The starting design is a 67-residue minibinder modelled against a lysozyme from Pasteurellaceae.

Target sequence: MKISEKGINHIIRDEGERLMAYQDIVGIWTIGVGHTGFVDGKPVARGMTITKEKSREILKVDLARFEKAVNANVKVPLTQNQFDALVSLAFNIGEGAFSRSTLVRKLNAGDYQGASQQFLVWKNAGGKVSQGLLNRRKREKALFDE

Starting binder sequence: DDEFYDYDYVEVKIKKIGESEIYTIKVRKSRANILIDELEEYFNPKDLQIFYNDKEITLEELKELFQ

A model of the two together, with the target as the first chain:
Amino acid sequence: MKISEKGINHIIRDEGERLMAYQDIVGIWTIGVGHTGFVDGKPVARGMTITKEKSREILKVDLARFEKAVNANVKVPLTQNQFDALVSLAFNIGEGAFSRSTLVRKLNAGDYQGASQQFLVWKNAGGKVSQGLLNRRKREKALFDE
Amino acid sequence: DDEFYDYDYVEVKIKKIGESEIYTIKVRKSRANILIDELEEYFNPKDLQIFYNDKEITLEELKELFQ
């Protein structure tokens, strides 16, 4: 499966979209929709700008590995909304944490409702509950449950 | 336990062999495999030096850190 435009719009809403490079709260240079590292072989740094079209192109490339992670690890049928929600979660927590999660285990056991509740556990940053992460998990859970 | 996921980051320095420019790159652990894909795309591994905690490591060692 591949993420739908609805799922992409959910991710953009949660991540924001910035066309000029900025540093996040821990000093990570970020551009586009949560993109870090490189753009066209150049590190993201002060003064870098991209177009909105480029931002969306980068996002689709970045999402491909998380789509692959969901497709490889979930062995039960998914609706498009469920798939989109899982890609959004994996994009935020990482494919490693996603693949080892209780969420994936419950989902593969056919426990869709139990899997839905497991979105809410991914709420910590720096060892503390982040209200921002919890709100994001609630939006992802709501999409999964549609 | 997956209830205490920590939103951590990694910092690496990279240098092309034969060039003086050093790039300091900081990424979330959750997105570190995107950085690895980019390093593989933009650089030949034999032309790339990677430094983590002031120690030179290989690209394969960097990949293992993000498991």

The binder's second strand and first helix lie against the target, gathering I25, L35, L39, Y42 and the adjoining F43 around target F38. Between strand and helix, binder S30 and R31 hydrogen-bond to the target's backbone. All structures and outcomes here come from computation, and none from laboratory measurement.

## Step 1: Arginine on the strand

What happens when the binder takes R28→Q? Predicted affinity is about the same, and the start remains the running best. Arginine forms a salt bridge with target D24 and rests against target I28. Glutamine holds neither contact, which suggests they contribute little.

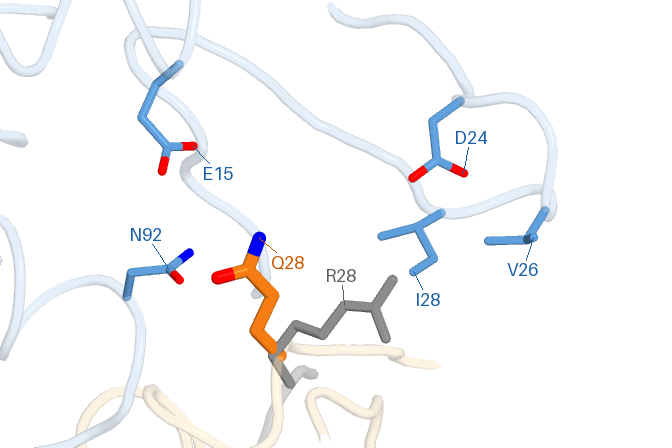
R28→Q near target D24 and I28, with the old side chain gray, the new one orange and target residues blue. Dashes in these pictures mark polar contacts in a single prediction; some don't hold up in repeat predictions, and the text doesn't count them.

## Step 2: A loop tyrosine

How does Y7→D fare? It draws level in the prediction and is not kept. The binder's tyrosine leans on target A125, while aspartate finds no lasting partner, so the ring seems dispensable at this stage.

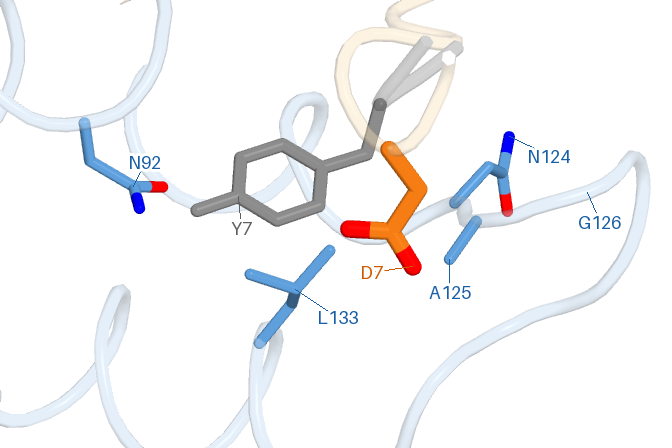
Y7→D beside target N124, A125 and G126.

## Step 3: Between strand and helix

What does S30→E/R31→N do? Predicted affinity decreases sharply, and the pair is dropped. Binder S30 hydrogen-bonds to the backbone of target N92, while binder R31 pairs with target E15 and bonds to the backbone of target G34 and F91. The mutant cannot be placed reliably, so its contacts are unknown. Disturbing these polar anchors is a plausible cause, but neither mutation can be blamed alone.

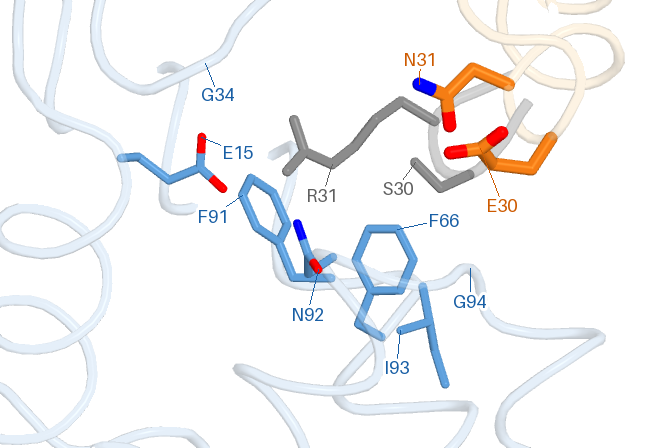
S30→E/R31→N among target E15, G34, F91 and N92.

## Step 4: A longer acid

Does D6→E matter? The prediction hardly moves, and D6 stays. Aspartate only grazes target N124, A125 and G126, and glutamate makes no consistent contact. Binder Y9 and K26 also lose touch with target I28, at no evident cost.

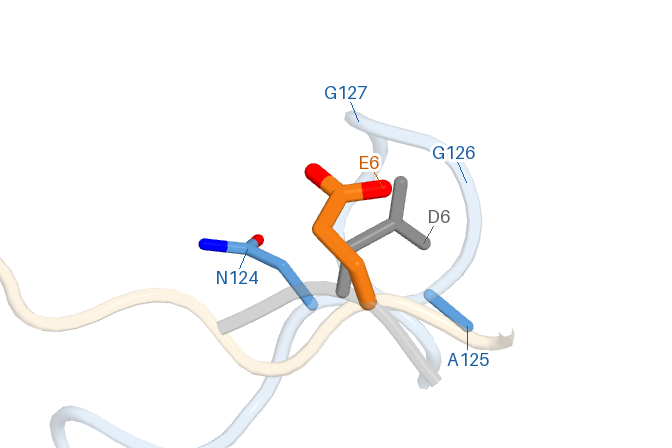
D6→E beside the target loop from N124 to G127.

## Step 5: Valine on the strand

Where does V27→L leave the design? It comes out ahead in the prediction and becomes the running best. Valine sits against target T36, whereas leucine merely brushes target I28 and T36, which does not explain the gain. Changes farther away may: binder D2 now meets target S101, and binder Y5 touches target A97 and bonds to the backbone of target I93.

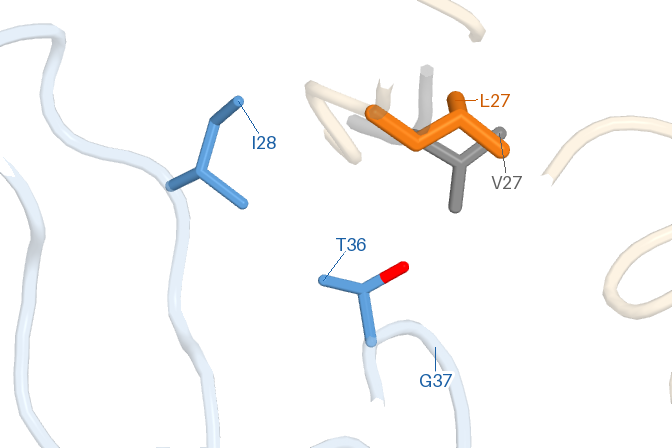
V27→L near target I28, T36 and G37.

## Step 6: Ring to acid

What follows from Y5→D? Predicted affinity increases, and the mutation is carried forward. Tyrosine lies against target I93, A97 and W122. Aspartate instead settles by target A125 and hydrogen-bonds to the backbone of target G126 and G127. A short carboxylate suits the exposed NH groups of a glycine-rich loop, which probably helps here. Binder D1 also takes over from D2 at target S101 and T102.

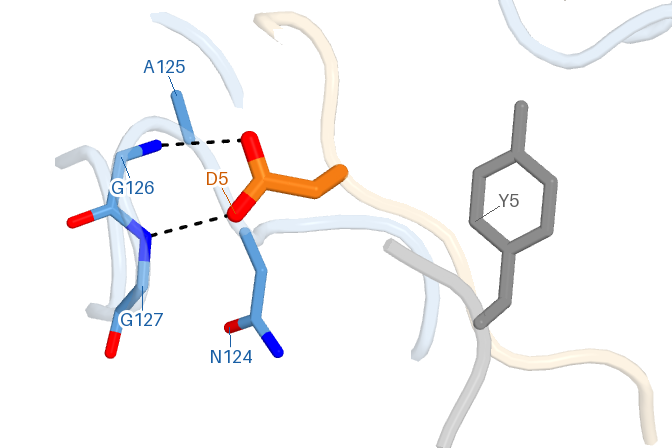
Y5→D by target A125, G126 and G127, with the old binder laid onto the new pose.

## Step 7: Strand and helix together

How does L27→V/E41→K compare? It is a better predicted binder and the new running best. Restoring valine recovers the contact with target T36, while binder position 41 has no stable contact as either glutamate or lysine. Since leucine won in step 5, the contacts give no simple explanation. The charge reversal may help, or the preference at 27 may have shifted with D5 present.

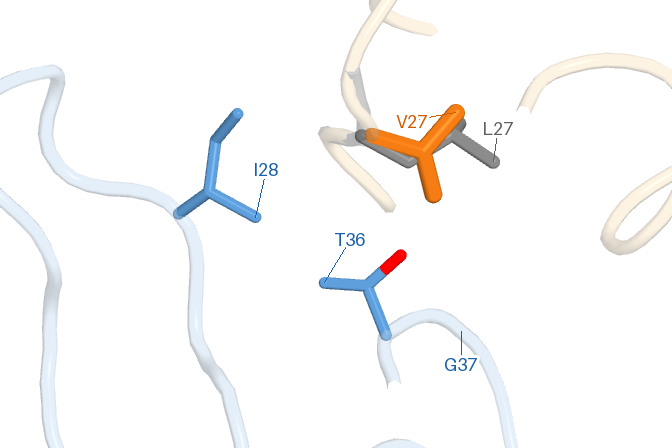
L27→V near target I28, T36 and G37.

## Step 8: Exchanging isomers

What is the effect of I14→L? Predicted affinity is essentially unchanged, so I14 remains. The binder's isoleucine presses against target F38 and leucine only skims it. The other binder side chains around that ring may make this contact redundant.

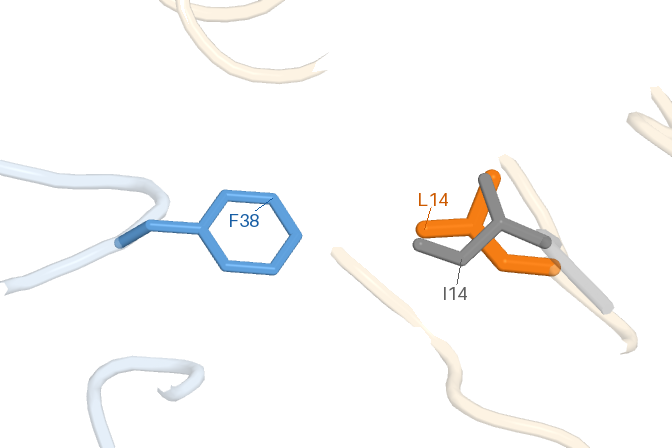
I14→L next to target F38.

## Step 9: The amino terminus

What does D1→E bring? The prediction is a tie, and D1 is retained. Either acid nestles against target S101, T102 and W122 and hydrogen-bonds to T102, so the site appears to accommodate the extra length.

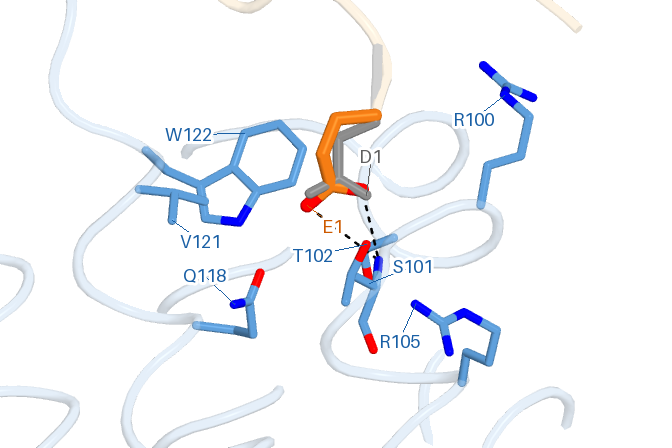
D1→E near target S101, T102 and W122.

## Step 10: Ring to flexible chain

How does the complex respond to Y23→M? Its predicted stability holds steady, and the running best stands. Methionine covers target P43 as tyrosine does, suggesting that nonpolar surface is enough there.

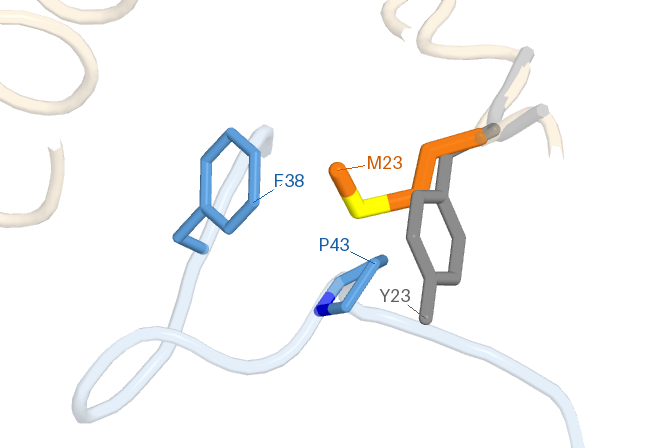
Y23→M beside target F38 and P43.

## Step 11: Replacing two acids

What comes of D5→T/E38→L? The pair is predicted to destabilize the complex greatly and is discarded. Threonine loses aspartate's hydrogen bonds to target G126 and G127. Leucine still touches target F38 but cannot reproduce glutamate's bonds to target H35 and the F38 backbone. The salt bridge from binder D2 to target R100 also goes, as does the backbone bond from binder D6 to target N124. Either mutation, or both, could be responsible.

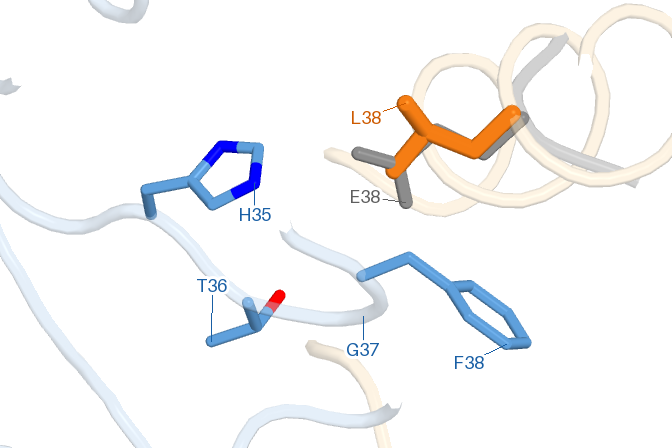
E38→L against target H35, G37 and F38.

## Step 12: Lysine and an amide

How does R31→K/E38→Q turn out? Predicted affinity increases, and both mutations join the running best. Lysine gives up arginine's links to target E15 and G34, keeps the bond to the target F91 backbone and meets target F66. Glutamine preserves glutamate's hydrogen bonds and also reaches the backbone of target T36.

Like charges no longer sit close between binder 31 and target R136, or between binder 38 and target D62. Reduced repulsion and the added bond may explain the gain, though neither mutation is tested alone.

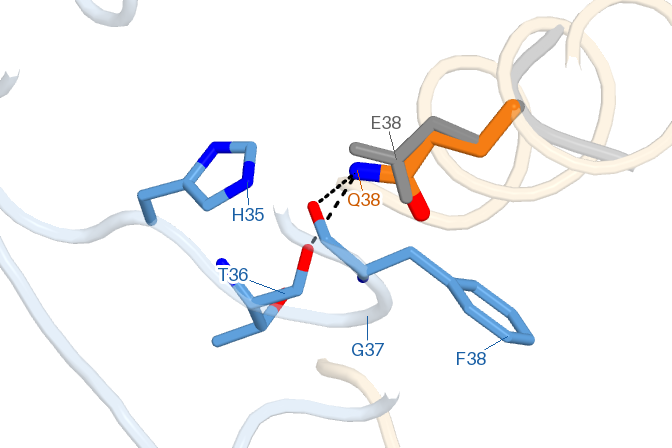
E38→Q against target H35, T36 and F38.

## Step 13: Related side chains

Does Y7→F/R28→K shift the balance? It finishes about even in the prediction and is not adopted. Phenylalanine keeps tyrosine's contacts with target I25, V26, A125 and G126, so the hydroxyl seems unnecessary. Lysine stays on target I28 without the salt bridge to target D24, echoing step 1.

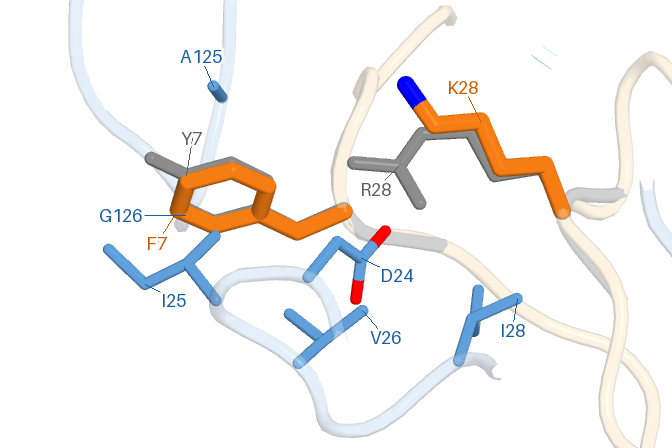
Y7→F/R28→K near target D24, V26, I28 and A125.

## Step 14: Acid to amide

What happens with D5→Q? It falls far behind in the prediction, and D5 stays. Glutamine loses the hold on target A125, G126 and G127, and binder D1 lets go of target S101 and T102. New contacts from binder D2 to target W122 and from binder F4 to target L133 evidently do not compensate. This single mutation points to aspartate's charge, short reach or both.

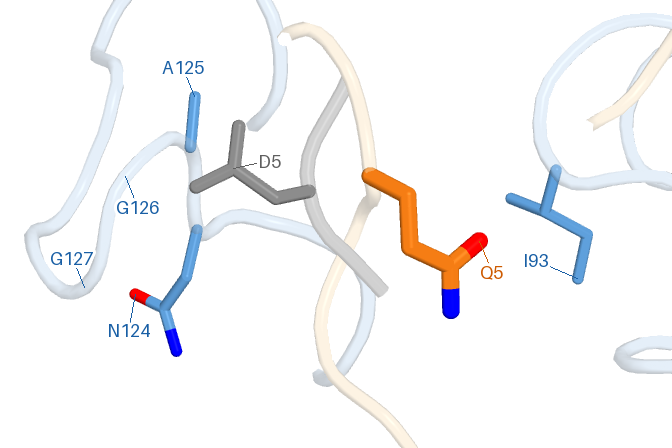
D5→Q beside target A125, G126 and G127.

## Step 15: A ring on the helix

What does N33→F change? Predicted affinity stays much as it was, and so N33 is retained. Both side chains lie against target R65 and E95, but only asparagine hydrogen-bonds to E95. That bond may be minor, or the ring's larger surface may offset its loss.

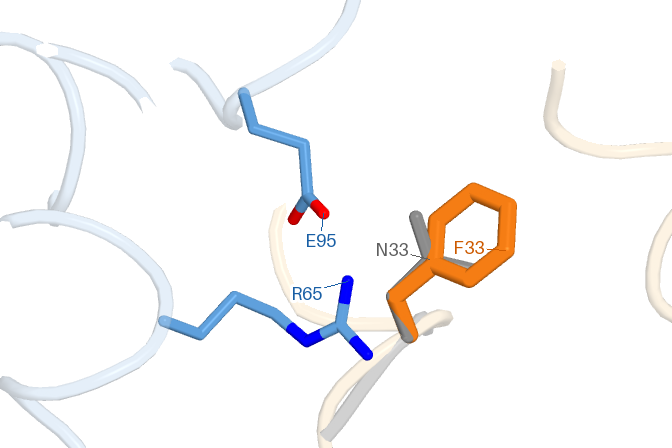
N33→F near target R65 and E95.

## Step 16: Acid to ring

How does D5→Y fare in this setting? It gives a much poorer predicted binder and is set aside. Tyrosine lies along target A125, G126 and G127 without aspartate's hydrogen bonds, and binder D1 again releases target S101 and T102. Simply covering this loop appears insufficient, in agreement with step 6.

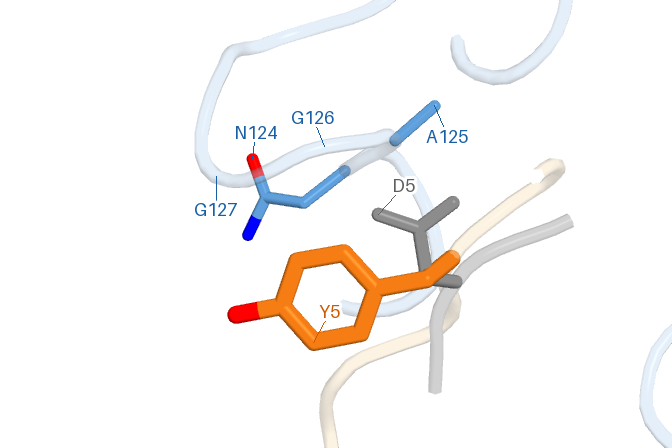
D5→Y beside target A125, G126 and G127.

## Step 17: Two charged positions

What results from D2→P/R28→N? The prediction shows no clear difference, leaving the running best in place. Proline touches target A97 and R100 but lacks aspartate's salt bridge to R100. Asparagine only grazes target D24, I28 and T36, and binder D1 slips off target S101. The salt bridges appear expendable, perhaps because water competes for these charges.

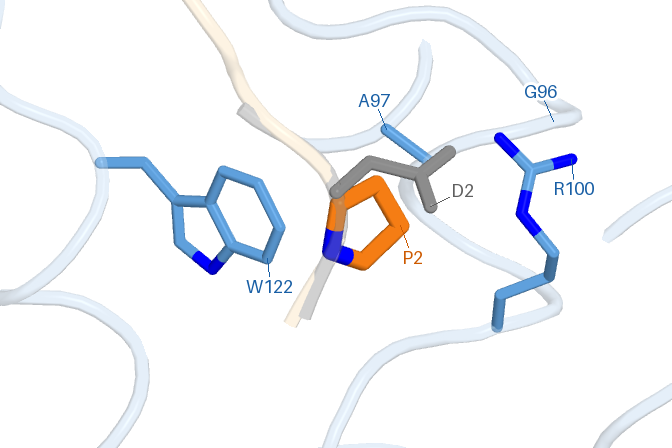
D2→P near target A97 and R100.

## What this target wants

The overall best is the design from step 12, which differs from the start by Y5→D/R31→K/E38→Q/E41→K. Its predicted affinity is far higher than the start's, and its interface is modelled with confidence.

Final binder sequence: DDEFDDYDYVEVKIKKIGESEIYTIKVRKSKANILIDQLEKYFNPKDLQIFYNDKEITLEELKELFQ

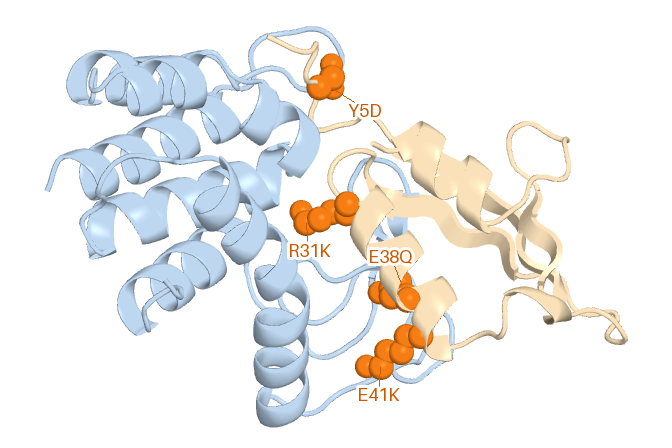
The whole final complex, with the target pale blue, the binder pale orange and side chains that differ from the start as orange spheres.

The predictions most clearly favor aspartate at binder position 5, bonded to the backbone of target G126 and G127. Glutamine and tyrosine are to be avoided there, and threonine is suspect, though tried only in a pair. Either acid serves at binder position 1, beside target T102.

They also favor a design with serine at binder 30, lysine at 31 and glutamine at 38, all bonding to target backbone without crowding like charges. Large losses accompany S30→E/R31→N and the pair containing E38→L, although individual blame is unresolved. Binder K41 arrives in a favorable pair but has no evident interface role.

Nonpolar binder residues I25, L35, L39, Y42 and F43 surround target F38 in both the starting and final models, but no step tests them. Binder positions 2, 6, 7, 14, 23, 28 and 33 tolerate the substitutions tried. Overall, the predictions favor well-placed hydrogen bonds to this target's backbone more than any particular salt bridge.